# Designing a nanobody against GroES

How do you grip a surface where greasy side chains sit among acids and bases? That is the problem posed by this patch of strands and loops on the co-chaperonin GroES. A binder must cover the hydrophobic groups without leaving their charged neighbours stripped of water and unpaired. Every structure here, and every gain, loss or tie, is computed rather than measured.

Target sequence: MNLRPLHDRVIVKRVENETKTASGIVIPDSAAEKPDQGEVLAVGPGKKNDKGELGAMAVKVGDRVLFGKYSGQTVKVDGDELLVMKEEDLFAVVEK

Starting nanobody: EVQLVESGGGLVQAGGSLRLSCVASGITIKNNILAWYRQPPGNERDWVATIYRKLPFYADSVKGRFTVSRDNAKNTLYLQMNSLEPEDTATYYCWDSKNEIWGQGTLVTVSS

Here is the predicted structure of the unmutated complex.
């Protein structure tokens, strides 16, 4: 099954949150409370405005992104769990 | 040493085909999120295709014409480019998300 994101949709693979420091700092809340992270696998062409022009997408493939634990729709493809999300569901891009 | 090396670029007429290769050294690419990007002359680097395990993803501009694939035994990523158009002219780069490394690029020129 091949997925192509439509409009402003993005396809994301969840990644493990960064958890440890040299000082042994514990994750401040339960792990279930903090935002999830993912890596962007594919980005839709954007949403058309009223003039039919495509809006630019704020994220690109390879970006590490933060989003809410329950955001998007989970799709299982050939044993892999992927998320289909709207751009607006993403909180931030983790910058290097 | 850790590196990605692209090859297979060249000059081709519109309607033609090319197959790009990206050989990984010093790392294994099995199960990594791997991508092809391209940078047209004087423009920003654009995403072309991604492969994650067996799952390919394509930019709208190349769907139906390009095929991304991976040979884990050869530690190599491929891009089969068919029905090439002049707007496909660019330097093509491979990228490995896990190790966060780029290849050096291979130039593809499509003449009309």
């Amino acid at each position: 099954m091949n997925l192509r994101p439509l409009h402003d949709r993005v396809i994301v693979k969840r990644v493990e949150n960064e958890t440890k420091t040299a000082s042994g700092i514990v994750i401040p809340d339960s792990a279930a409370e903090k935002p999830d992270q993912g890596e962007v696998l594919a980005v839709g062409p954007g949403k058309k405005n009223d003039k039919g022009e495509l809006g630019a997408m704020a994220v690109k493939v390879g970006d590490r992104v933060l989003f809410g634990k329950y955001s998007g729709q989970t799709v299982k493809v050939d044993g892999d769990e992927l998320l289909v999300m709207k751009e607006e569901d993403l909180f931030a891009v983790v910058e290097k | 040493e850790v590196q990605l090396v692209e090859s297979g670029g060249g000059l081709v007429q519109a309607g033609g085909s090319l197959r790009l290769s990206c050989v990984a050294s010093g790392i294994t690419i099995k199960n990594n999120i791997l991508a092809w990007y391209r940078q047209p002359p004087g423009n920003e680097r654009d995403w072309v295709a991604t492969i994650y395990r067996k799952l390919p993803f394509y930019a709208d501009s190349v769907k139906g014409r390009f095929t991304v694939s991976r040979d884990n035994a050869k530690n190599t990523l491929y891009l089969q480019m068919n029905s090439l158009e002049p707007e496909d002219t660019a330097t093509y780069y491979c990228w490995d998300s896990k190790n966060e490394i780029w290849g050096q690029g291979t130039l593809v020129t499509v003449s009309s």

Residues are numbered sequentially along each chain, not by an antibody scheme. Each step mutates the incumbent, the best nanobody so far.

1. R53K changes Arg53 in the binder's CDR2 loop, which rests against target Asp80 and forms a salt bridge with it. Claim: variant and incumbent bind about equally. True or false? Prediction: false; the variant binds worse. No reliable binding pose emerges. Lysine keeps the charge, so arginine's reach or its broad guanidinium group probably matters.

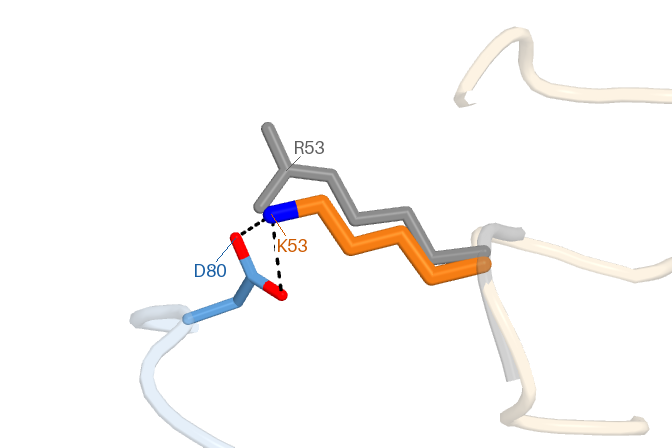
R53K beside target Asp80, with the old side chain gray, the new one orange and target residues blue. Here and below, any dashes link polar atoms that lie close in one sampled model; some don't hold up in repeat predictions, and the text doesn't count them.

2. L55I alters CDR2's Leu55, which lies against target Val77 and Asp78. Is it expected to increase affinity? Prediction: no; little change is expected, and the incumbent stays. Ile55 keeps Val77 and touches Asp80 in place of Asp78, apparently an even trade.

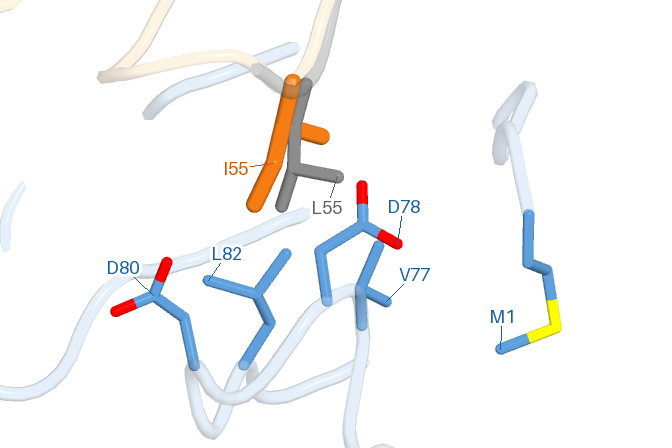
L55I near target Val77, Asp78, Asp80 and Leu82.

3. R53S puts serine in place of Arg53, the partner of target Asp80. Might this variant bind more poorly? Prediction: yes, poorer binding is expected. The complex cannot be modelled with confidence. A short, neutral side chain presumably cannot replace the salt bridge.

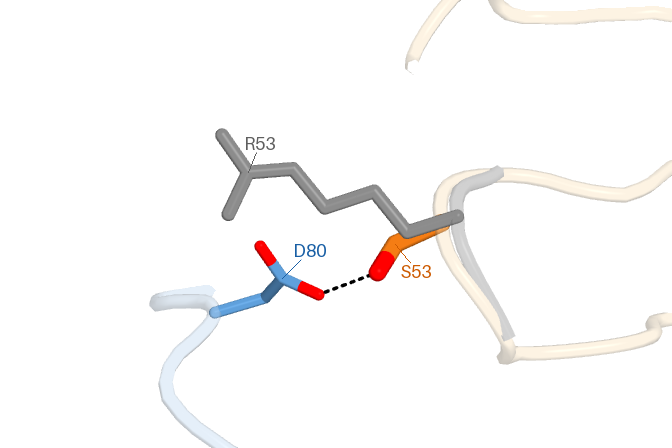
R53S beside target Asp80.

4. T50M and P56H come together in CDR2. Thr50 contacts target Leu41 and hydrogen-bonds to its backbone, while Pro56 grazes target Asn2. Claim: binding stays about the same. True or false? Prediction: false; the variant binds worse. Its placement is uncertain. Losing threonine's hydroxyl is a plausible cause, but either mutation could be responsible.

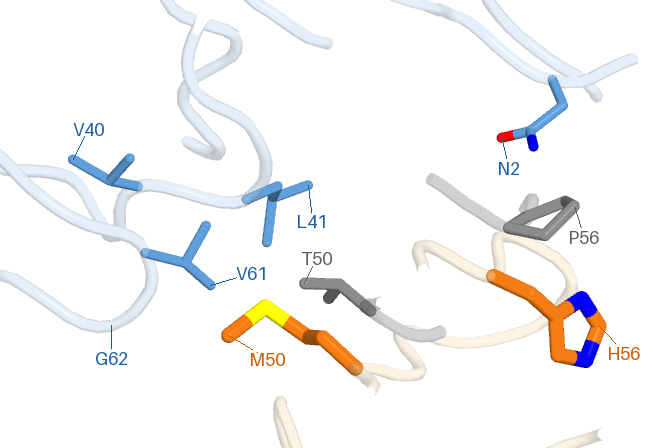
T50M and P56H with target Asn2, Leu41 and Val61.

5. S97H enlarges CDR3's Ser97, which only brushes target Glu39. Is it expected to increase affinity? Prediction: no; a decrease is expected. There is no dependable pose to inspect, though histidine's rigid ring may fit this spot badly.

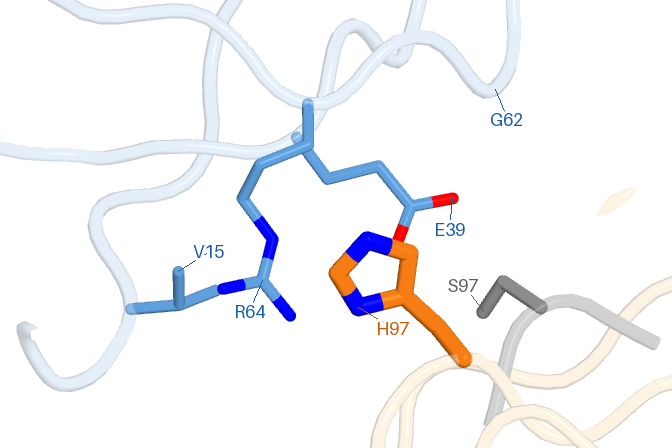
S97H near target Glu39, Gly62 and Arg64.

6. S97R replaces the same serine, at the edge of target Glu39, with arginine. Might this variant bind more poorly? Prediction: no; it should bind better, and it becomes the incumbent. Arg97 lies against target Glu39 and Gly62, forming a salt bridge with the first and a hydrogen bond to the backbone of the second. These gains seem to outweigh repulsion from nearby target Arg64. Binder Asp60 also picks up target Pro45.

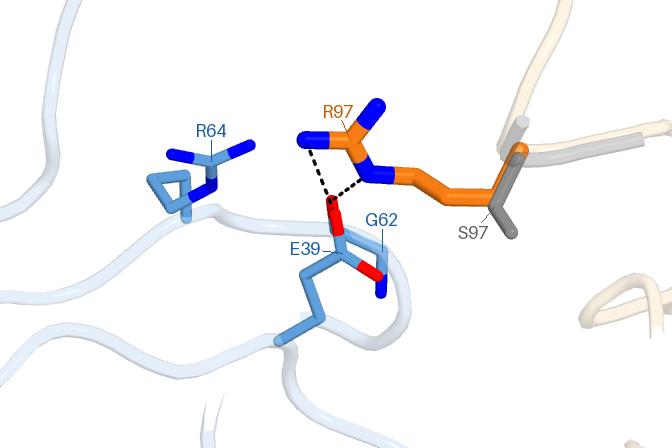
S97R near target Glu39, Gly62 and Arg64.

7. L55H is paired with R97L. Leu55 now touches target Val77, Asp78, Asp80 and Leu82, while Arg97 holds Glu39 and Gly62. Claim: variant and incumbent bind about equally. True or false? Prediction: true, so the incumbent stays. His55 hydrogen-bonds to target Asp80 and the Val77 backbone. Leu97 still touches both of arginine's partners but loses the polar bonds. A gain and a loss may be cancelling.

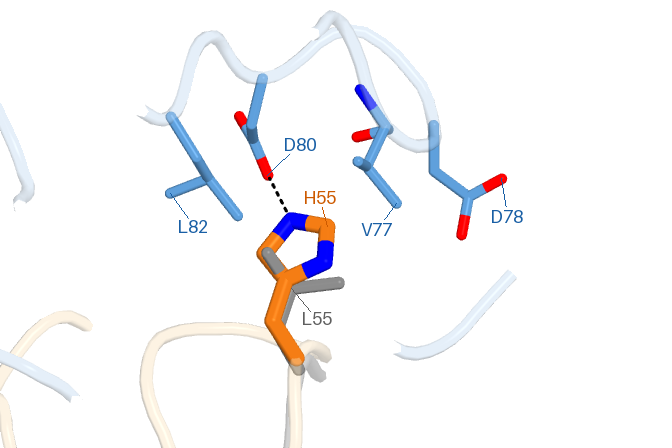
L55H among target Val77, Asp78, Asp80 and Leu82.

8. L55H now comes alone, replacing the leucine that touches those four target residues. Is it expected to increase affinity? Prediction: yes, an increase is expected, and His55 is carried forward. It contacts target Val77, Asp80 and Leu82 and hydrogen-bonds to Asp80, which neither leucine nor isoleucine can do with its side chain. That bond likely explains the gain, and the comparison suggests that R97L cancels it in step 7.

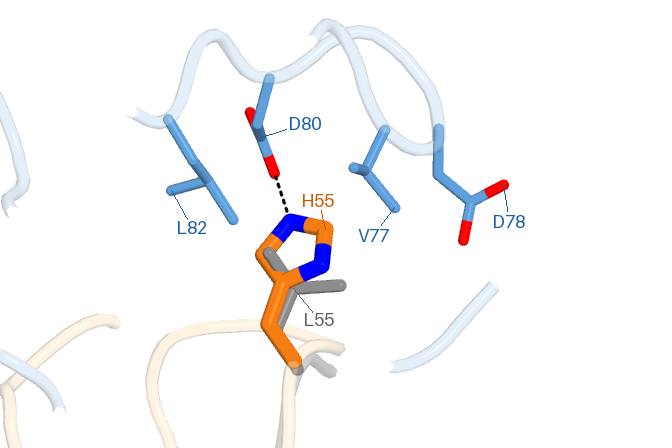
L55H alone, with target Val77, Asp78, Asp80 and Leu82.

9. W95F changes CDR3's Trp95, which sits against target Gly62. Might this variant bind more poorly? Prediction: yes, far more poorly. No convincing pose is found. Glycine leaves its backbone exposed, and tryptophan's wide double ring may cover it in a way that phenylalanine cannot.

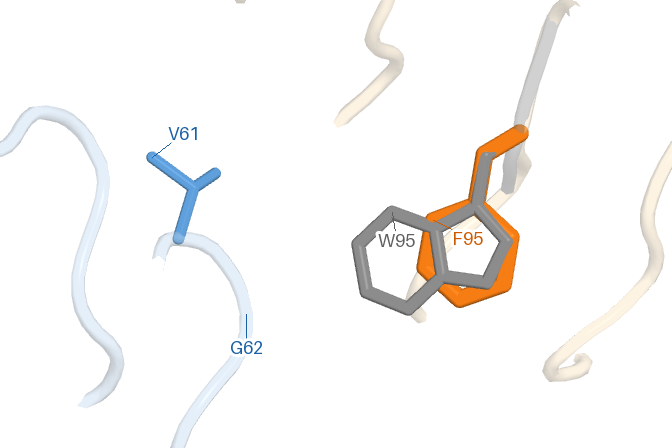
W95F laid onto the incumbent's pose, beside target Val61 and Gly62.

10. R97H replaces the arginine bonded to target Glu39 and Gly62. Claim: variant and incumbent bind about equally. True or false? Prediction: false; the variant binds far worse. As in step 5, His97 leaves the pose unresolved. Shorter and mostly neutral, histidine probably cannot reproduce the salt bridge, and since leucine is better tolerated, its shape or polarity may also be a poor fit.

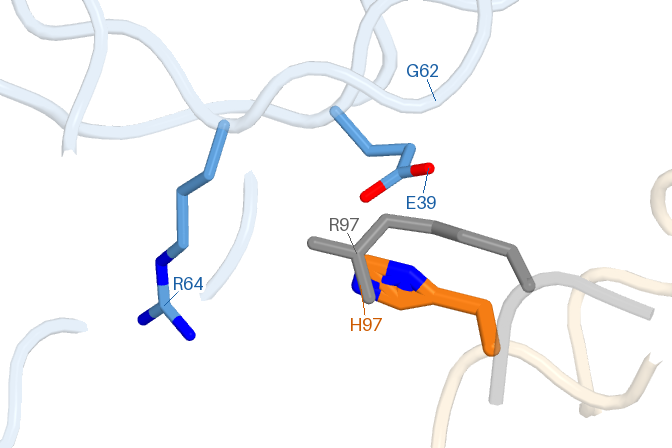
R97H near target Glu39, Gly62 and Arg64.

11. R53D and R97G change the arginines that pair with target Asp80 and Glu39, respectively. Are they expected to increase affinity? Prediction: no; a large decrease is expected. The variant cannot be placed reliably. Removing both bridging side chains and setting an acid near Asp80 probably hurts, though each mutation's share is unknown.

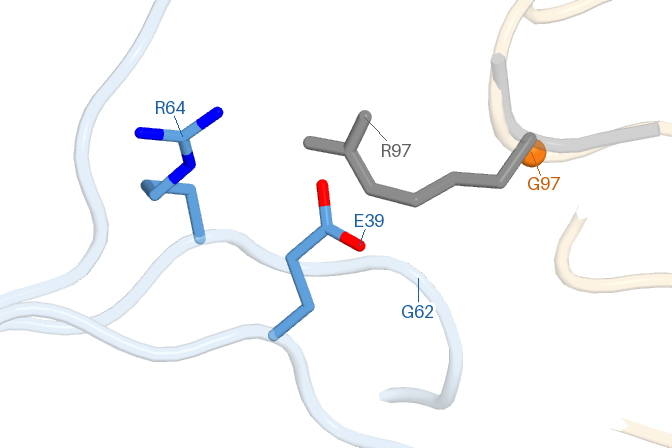
R97G near target Glu39, Gly62 and Arg64.

12. I29L and Y58S alter CDR1's Ile29, which has no lasting target contact, and CDR2's Tyr58, which skims target Arg4. Might this variant bind more poorly? Prediction: no; it should bind better, and both mutations are kept. Neither new residue gains a contact, so direct interactions do not explain the result. Elsewhere, binder Ile33, Trp47 and Arg53 settle against target Lys13, Val43 and Asp80, respectively, perhaps through a small shift in how the nanobody sits.

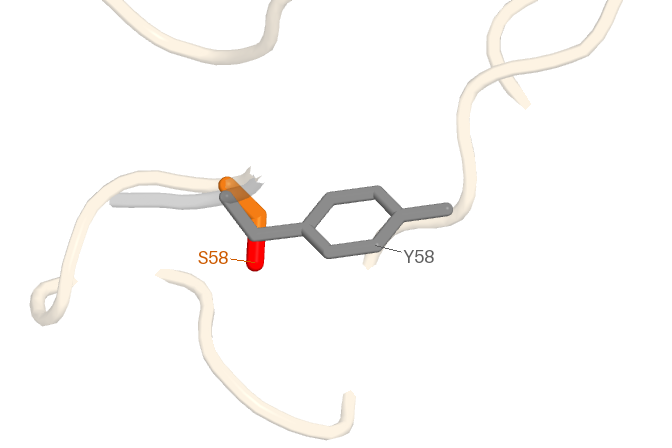
Y58S, with no target residue close enough to draw.

13. L34V and Y52W change CDR1's Leu34, which makes no consistent target contact, and CDR2's Tyr52, which covers target Lys13, Leu41 and Leu82. Claim: binding stays about the same. True or false? Prediction: false; the variant binds better and becomes the incumbent. Trp52 keeps those partners and adds target Asp80, although binder His55 lets go of Leu82. Val34 remains off the interface. The larger ring may cover the patch better, but its effect cannot be separated from that of L34V.

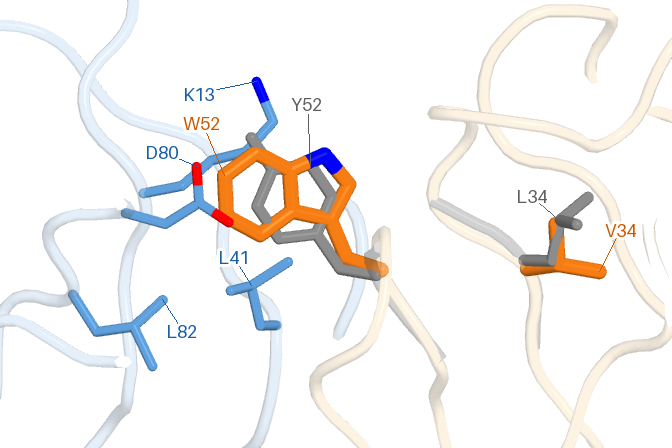
Y52W and L34V with target Lys13, Leu41, Asp80 and Leu82.

14. W95E and E100W swap two CDR3 residues: Trp95, against target Gly62, and Glu100, salt-bridged to target Lys96. Is the swap expected to increase affinity? Prediction: no; a large decrease is expected. No trustworthy pose results. Step 9 suggests that losing Trp95 could be enough, and breaking the salt bridge may add to the cost.

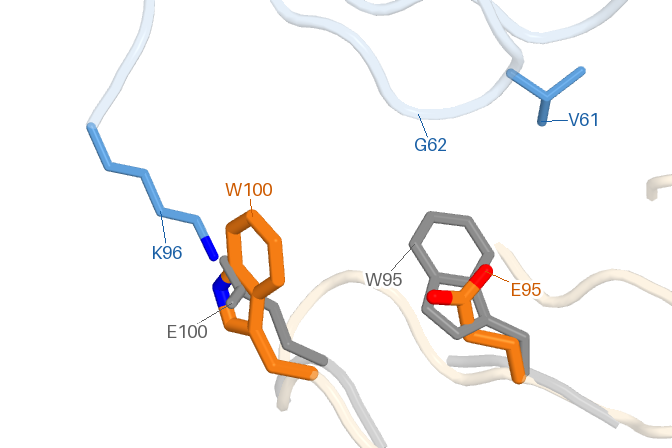
W95E and E100W laid onto the incumbent's pose, with target Val61, Gly62 and Lys96.

15. T50K and W52F change two CDR2 residues. Thr50 touches target Leu41 and Val61 and bonds to the Leu41 backbone, while Trp52 spans target Lys13, Leu41, Asp80 and Leu82. Might this variant bind more poorly? Prediction: yes, much poorer binding is expected. The new contacts are uncertain. Lysine may bury a charge among hydrophobic groups, and phenylalanine offers less surface, but neither is tested alone.

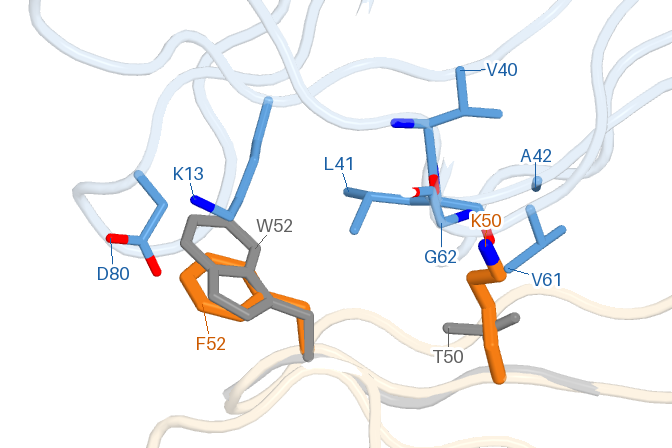
T50K and W52F laid onto the incumbent's pose, with target Lys13, Leu41, Val61 and Asp80.

16. F57Q and E100K change CDR2's Phe57, nestled among target Leu3, Ile11, Leu41, Ala42 and Leu82, and Glu100, the partner of target Lys96. Claim: variant and incumbent bind about equally. True or false? Prediction: false; the variant binds far worse. It has no well-defined pose. A polar amide in a greasy cluster, a lysine facing another lysine, or both could account for this.

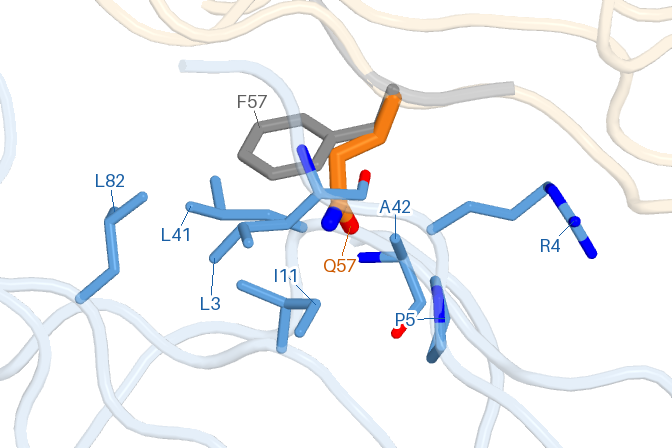
F57Q laid onto the incumbent's pose, among target Leu3, Ile11, Leu41, Ala42 and Leu82.

The best design comes from step 13. It carries I29L, L34V, Y52W, L55H, Y58S and S97R, has a confidently modelled interface, and is predicted to bind far better than the starting nanobody.

Final sequence: EVQLVESGGGLVQAGGSLRLSCVASGITLKNNIVAWYRQPPGNERDWVATIWRKHPFSADSVKGRFTVSRDNAKNTLYLQMNSLEPEDTATYYCWDRKNEIWGQGTLVTVSS

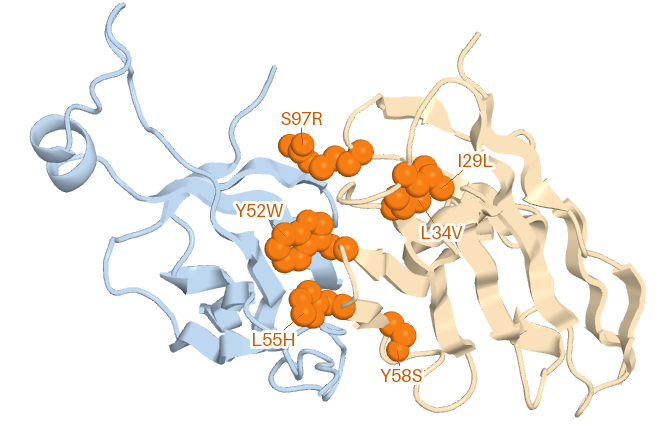
The whole final complex, with GroES pale blue, the nanobody pale orange and side chains that differ from the start as orange spheres.

So what does GroES want from a binder? The predictions favor an aromatic core: binder Phe57 and Trp52 over the patch around target Leu41 and Leu82, and Trp95 against target Gly62. Beside them, the binder's small Thr50 bonds to the Leu41 backbone, while its Ile33 and framework Trp47 extend the packing.

Around that core, they favor matched polar partners: binder Arg53 and His55 at target Asp80, and Arg97 at target Glu39. The model also pairs binder Asp60 and Glu100 with target Arg4 and Lys96. Positions with little or no contact deserve a look too, since I29L and Y58S together improve predicted binding.

The predictions argue against shortening either arginine, even to lysine at 53, against histidine at 97, and against shrinking Trp95. With less certainty, because these mutations come in pairs, they also disfavor long side chains at 50, a polar residue at 57 and the loss of the acid at 100.